A tryptophan on a helix of the addiction module antidote protein from Sphingomonadales marked the site where a nanobody was modelled to bind. Experiments played no part here: the structures and the effects on binding were all computed.

Target sequence: MRIECLARRAELQELPDQAVRAVRALRRWVAARGTGRCTMDSLRAQLGCLRAAVHLQLLLEEVGAAWPEPFSVSPPCCPRLSHDETTLAGMLSLAAAADRPGFDRLLSDLLAEDVRERLYHSARVLSGVLPA

Starting nanobody: QVQLQESGGGLVQAGGSLRLSCTTSGFTSSRGALSWFRQAPGEEREFVGAIRLGNGRTDYADSVKGRFTISRDNAKNTFYLQMNSLKTEDTAVYYCAKKDLNFGARVEGFYDYWGQGTQVTVSS

This is the structural model for those sequences.
Amino acid sequence: MRIECLARRAELQELPDQAVRAVRALRRWVAARGTGRCTMDSLRAQLGCLRAAVHLQLLLEEVGAAWPEPFSVSPPCCPRLSHDETTLAGMLSLAAAADRPGFDRLLSDLLAEDVRERLYHSARVLSGVLPA
Amino acid sequence: QVQLQESGGGLVQAGGSLRLSCTTSGFTSSRGALSWFRQAPGEEREFVGAIRLGNGRTDYADSVKGRFTISRDNAKNTFYLQMNSLKTEDTAVYYCAKKDLNFGARVEGFYDYWGQGTQVTVSS
């Protein structure tokens, strides 16, 4: 059992369905990359929609490029969220609600304003193509 | 195009020291990490250590902590692996690698760019 699963009480089942799908897809994307499997195939299989897979991959690439520390990703079967997975879920929920001030409050200690603006836009686009 | 070239490998006696160099070119980002991996014959490639480009923080595999040190010389576009107190089990081909994304700090699949490798042989 990984330490981040023990240290966190936030659970996957507590998230909105859209965020659950994104976190599951993230976990599969990381696993695919780690074993040399096609990451787009993994996202497409997990999300059931090519448009959603493309936009999630773009968001994940932007997050990976900007994150100041290694993004902590839980194993696919873990019922708990890492801190970073919780942050990603929050980003998606706030973007879906068009809550830019909340999005900034979530990320201002972590990411610069120009990065937050780009991520907000990407998360807005993704929220529009993820199945409800 | 990103290019990585290792040098400095060779034969060394147990207890000795060796410094590997990795010359880098073709990238302008201070994102991601530069890492050393190694592969002994018949084994999977294993993580040795990394330096994050944005903040210079280092991470080391438990098997090499206290013996190996990673450093950078940005003016020369080179990063180094200083290997001290070498053991016969350190015998391997050593690879430098780069990743751009801050996922999977020790996960080889996130490293998109690799050198050709340099042989290190530690004799008893």

In the starting model, the binder's CDR3 loop gathered L101, F103 and F110 around that tryptophan, W29. Binder N102 hydrogen-bonded to the target backbone at G64, W67, E69 and F71. Salt bridges joined binder D112 to target R33, and binder R52 and R57 to target E69. Each trial made one edit to the parent sequence, the best design up to that point, and was judged against it.

For the F103Y variant, the predicted strength of binding shrank sharply. Binder F103 had occupied a largely nonpolar pocket formed by target L26, W29, L60, G64, F71 and V73. With tyrosine there, no reliable complex was obtained. Tyrosine adds only a hydroxyl, but that group needs both room and a hydrogen-bonding partner, which the pocket may have lacked.

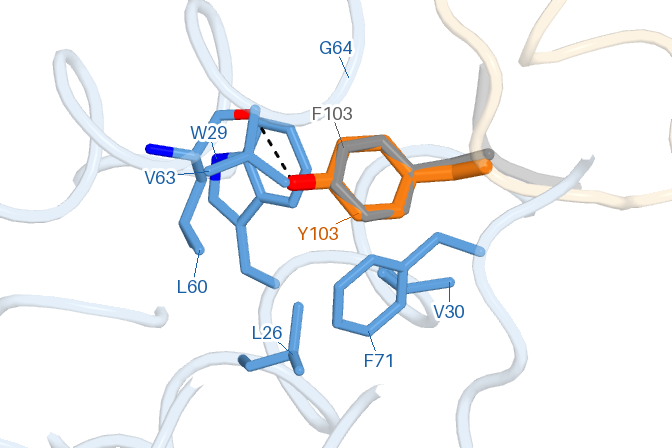
F103Y is shown with the old side chain in gray, the new one in orange and target residues, including L26, W29, L60 and F71, in blue. In every panel, a dashed line is a polar contact in that particular model; the discussion ignores those that don't recur across predictions.

With F110Q engineered into CDR3, the target was predicted to find the binder a looser partner. The phenylalanine had rested against target W29, V30 and R33, whereas the glutamine variant could not be placed with certainty. A flexible, polar amide was probably a poor substitute for a flat ring on this helical surface.

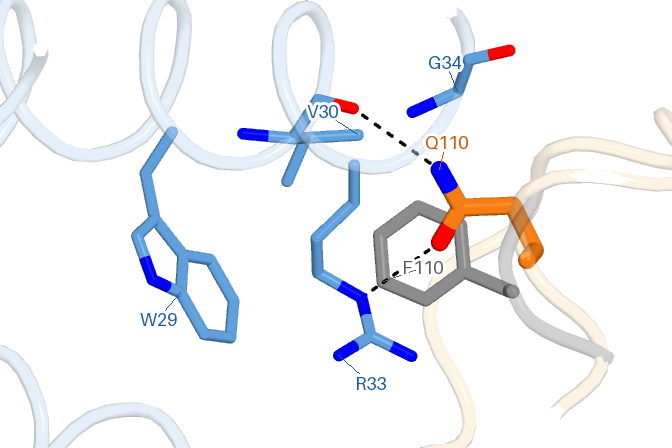
F110Q is shown beside target W29, V30, R33 and G34.

F103D was computed to be strongly unfavorable for binding. The variant yielded no trustworthy pose, so the explanation rests on chemistry. Aspartate would fill little of the space between target L26, W29 and F71, and burying its charge there would mean shedding water with little compensation.

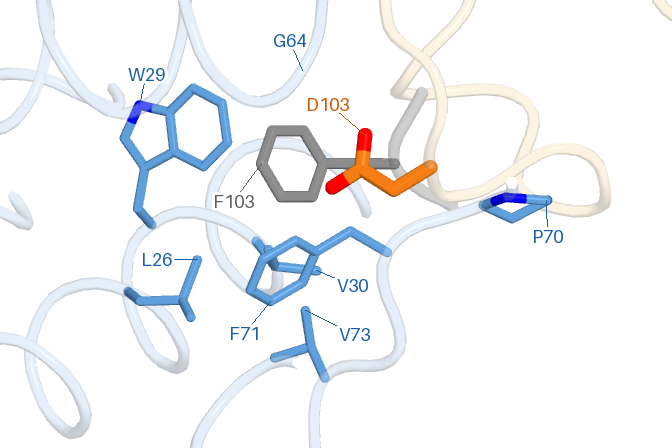
F103D, laid onto the parent's pose, is shown among target L26, W29, F71 and V73.

For the D112W variant, modelled binding weakened greatly. The aspartate in CDR3 had paired with target R33, and tryptophan left the docking uncertain. Loss of the salt bridge was a likely cause, although the bulk of the indole could also have contributed. The starting nanobody remained the parent sequence.

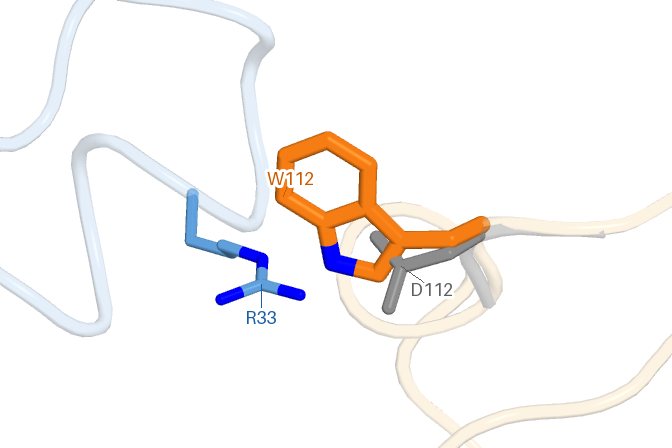
D112W, laid onto the parent's pose, is shown with target R33.

With R52N built into CDR2, the binder became a tighter partner in the prediction. The arginine's salt bridge to target E69 disappeared, and the asparagine only grazed target P68, E69 and P70. Meanwhile, binder N102 came to lie against E69. The shorter side chain may have let this target loop settle against CDR3, and an exposed salt bridge often contributes little because water competes for both charges. R52N was carried forward.

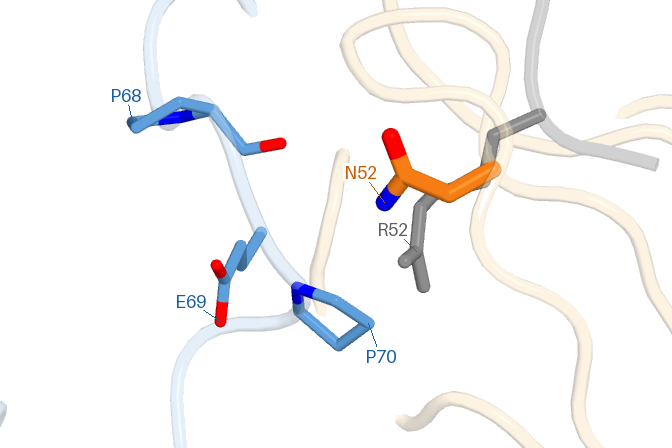
R52N is shown next to target P68, E69 and P70.

R31N was favorable for predicted binding. In the parent sequence, this CDR1 arginine had leaned on target A65 and hydrogen-bonded to the backbone of A66. Asparagine bonded instead to the backbone of A65 and W67, where the target helix gives way to a loop. A short amide can both donate and accept hydrogen bonds and has less flexibility to lose, which plausibly suited this exposed backbone. R31N joined R52N in the parent sequence.

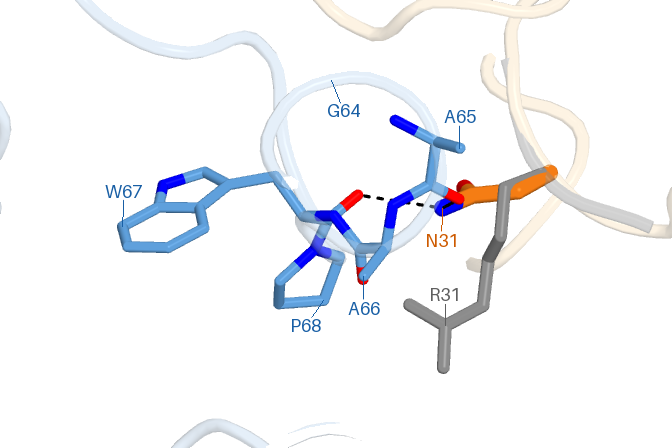
R31N is shown with the target stretch from G64 to P68.

For the L101E variant, the computed strength of binding fell steeply. The CDR3 leucine had covered target E61, G64 and A65, and its replacement gave no dependable binding geometry. Glutamate would remove a nonpolar cover from these small helical residues and bring a negative charge near E61, and either effect could account for the loss.

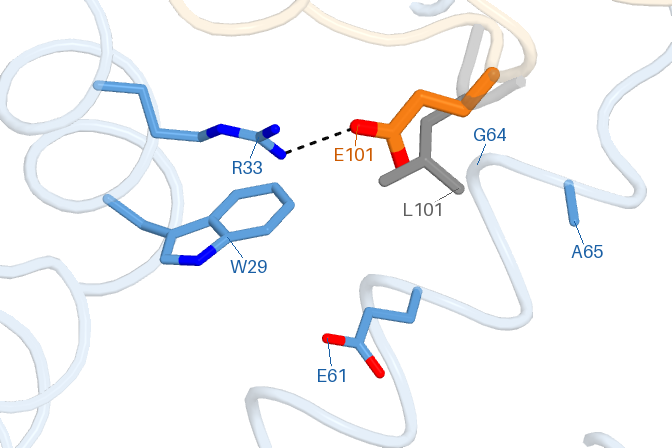
L101E is shown with target W29, R33, E61, G64 and A65.

When G54R was introduced into CDR2, the target was expected to find the binder an essentially unchanged partner. Glycine had made no lasting contact, while arginine reached the backbone of target A66 with a hydrogen bond and lay against P68. The cost of ordering a long side chain may have offset those added contacts. The parent sequence kept its glycine.

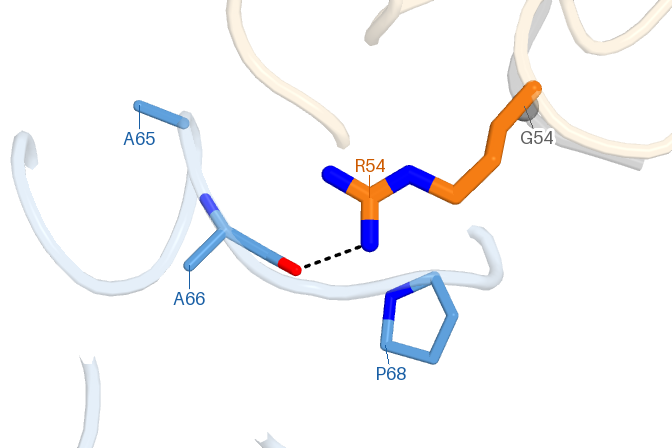
G54R is shown near target A65, A66 and P68.

F103T was predicted to be highly unfavorable for binding. The parent's ring had touched target L26, W29, L60, V63, G64, F71 and V73, but the threonine variant had no well-defined placement. Short, branched and partly polar, threonine probably could not reach far into this pocket.

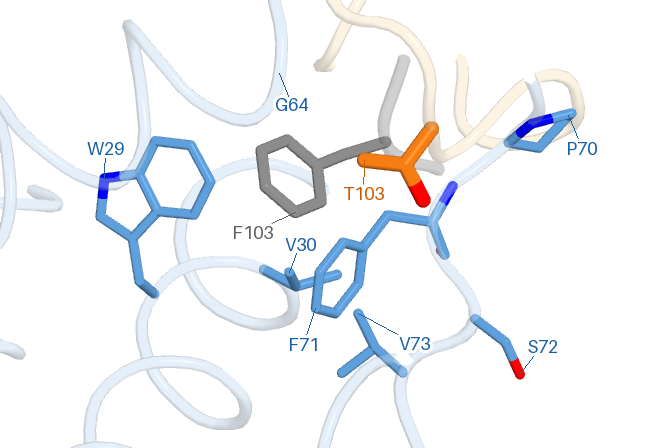
F103T, laid onto the parent's pose, is shown with target W29, G64, F71 and V73.

For the F103L variant, modelled affinity also dropped sharply, and the pose was again unresolved. Leucine is nonpolar, so hydrophobicity alone appeared insufficient. Taken with the tyrosine, aspartate and threonine results, this suggested that the pocket between target W29 and F71 favored the size and flat shape of an unsubstituted aromatic ring. F103 was retained.

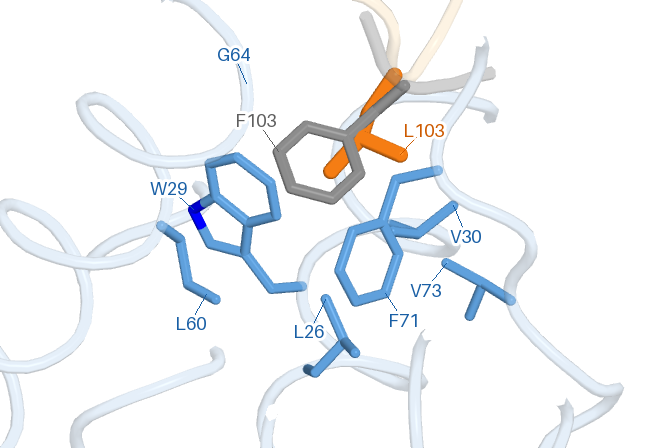
F103L is shown amid target L26, W29, L60, F71 and V73.

With G104N engineered into CDR3, the target was predicted to gain a tighter partner. Glycine had formed no persistent contact. The new residue made a backbone-to-backbone hydrogen bond with target F71, nestled against F71 and S72, and hydrogen-bonded to the backbone of V73.

The surrounding interface shifted too. Binder N52, N55 and L101 gained contact with target P70, E69 and W29, respectively, while binder N102 and A105 lost contact with P70, and binder F103 with L60. The benefit probably came from extending the hydrogen bonding of binder N102 farther along the target loop. G104N entered the parent sequence alongside R52N and R31N.

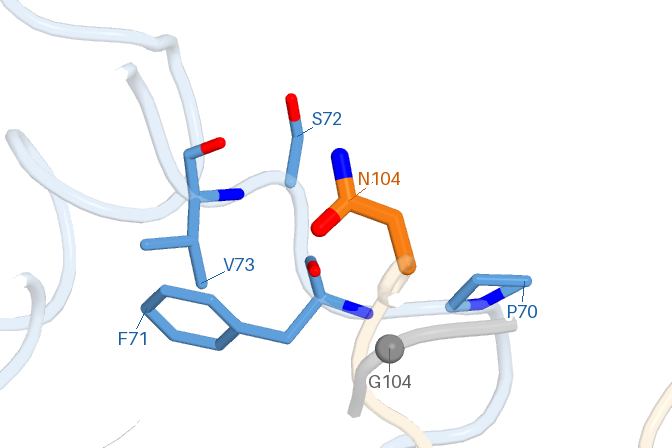
G104N is shown along target P70, F71, S72 and V73.

N104L was markedly unfavorable for computed binding. In place of the asparagine's contacts with target F71, S72 and V73, the model offered no convincing arrangement. Leucine is similar in size, but its side chain cannot hydrogen-bond, and it adopts the unusual backbone angles open to glycine and asparagine less readily. Either difference may have mattered, and N104 stayed.

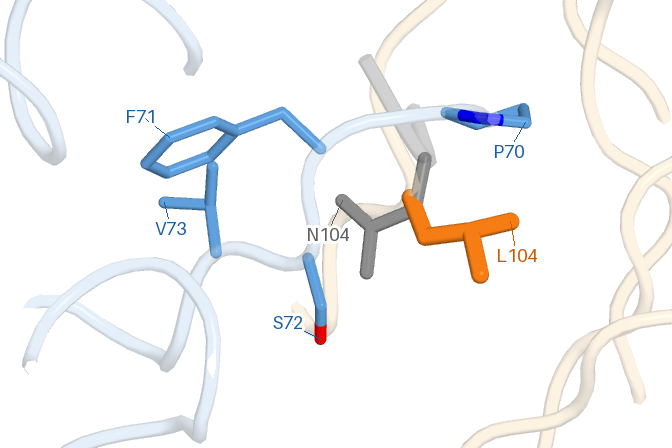
N104L is shown beside the target segment from P70 to V73.

For the F110Q variant, now made in the updated parent sequence, predicted binding strength shrank greatly. This time the new contacts could be seen. The ring's packing against target V30 and R33 gave way to hydrogen bonds with R33 and the backbone of V30. Among other shifts, binder N52, N55 and N104 lost their packing against target P70, E69 and F71, respectively, while binder R57 formed a salt bridge with E69. The new polar contacts apparently did not repay the loss of the ring, and the edit was again rejected.

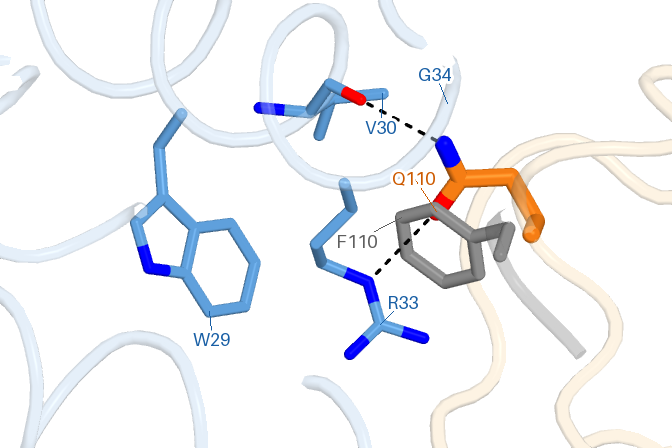
F110Q in the updated parent sequence is shown with target W29, V30, R33 and G34.

With R106G placed in CDR3, the binder was modelled as a far looser partner. Neither residue touched the target consistently, so direct contacts did not explain the result. Elsewhere, binder F103 lost contact with target V73, binder N52 and N55 traded their packing for hydrogen bonds to the backbone of target P68, and binder R57 met target E69. Glycine may have made CDR3 too flexible to hold its binding shape. R106 was kept.

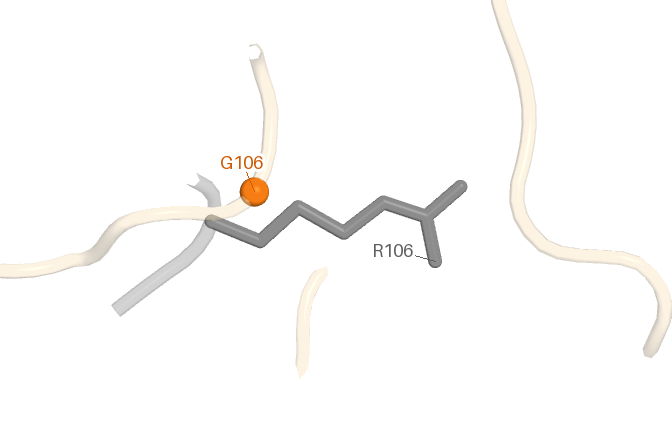
R106G is shown with no target residue close enough to be drawn.

D100H was unfavorable for binding in the prediction. The CDR3 aspartate had only brushed target G64, and histidine made similarly faint contact with target R33, G64 and A65. Binder N31 lost its packing against A65, but these small changes left the cause unclear. The edit was not adopted.

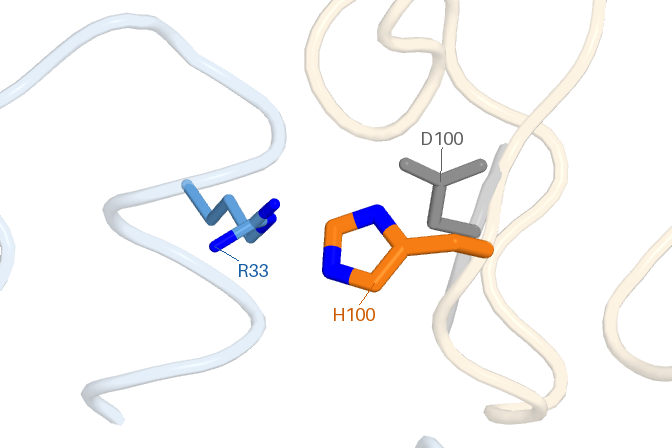
D100H is shown near target R33.

The best design overall therefore combined R31N, R52N and G104N. It was predicted to bind far better than the starting nanobody, and its interface was modelled with confidence.

Final nanobody: QVQLQESGGGLVQAGGSLRLSCTTSGFTSSNGALSWFRQAPGEEREFVGAINLGNGRTDYADSVKGRFTISRDNAKNTFYLQMNSLKTEDTAVYYCAKKDLNFNARVEGFYDYWGQGTQVTVSS

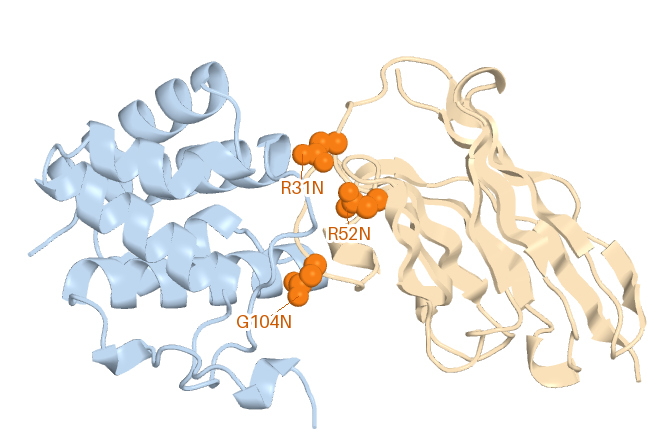
The whole final complex is shown with the target in pale blue, the binder in pale orange and the side chains changed by R31N, R52N and G104N as orange spheres.

Against this target, the predictions favored an interface carried mainly by CDR3. The helical part of the site called for nonpolar binder side chains: phenylalanine at 103 between target W29 and F71, leucine at 101 over target G64 and A65, and phenylalanine at 110 against target V30 and R33. Aspartate at binder position 112 supplied the countercharge to R33. The target backbone from G64 to V73 was suited by short amides, with asparagines at binder positions 31, 102 and 104 providing hydrogen bonds. Asparagine was also preferred to arginine at binder position 52, beside target P70.

The predictions argued against polar or charged replacements at the nonpolar positions, and against even tyrosine or leucine at binder position 103. They also disfavored histidine at 100, leucine at 104, glycine at 106 and tryptophan at 112. Binder D100 and R106 appeared worth preserving even though they made little or no contact with the target.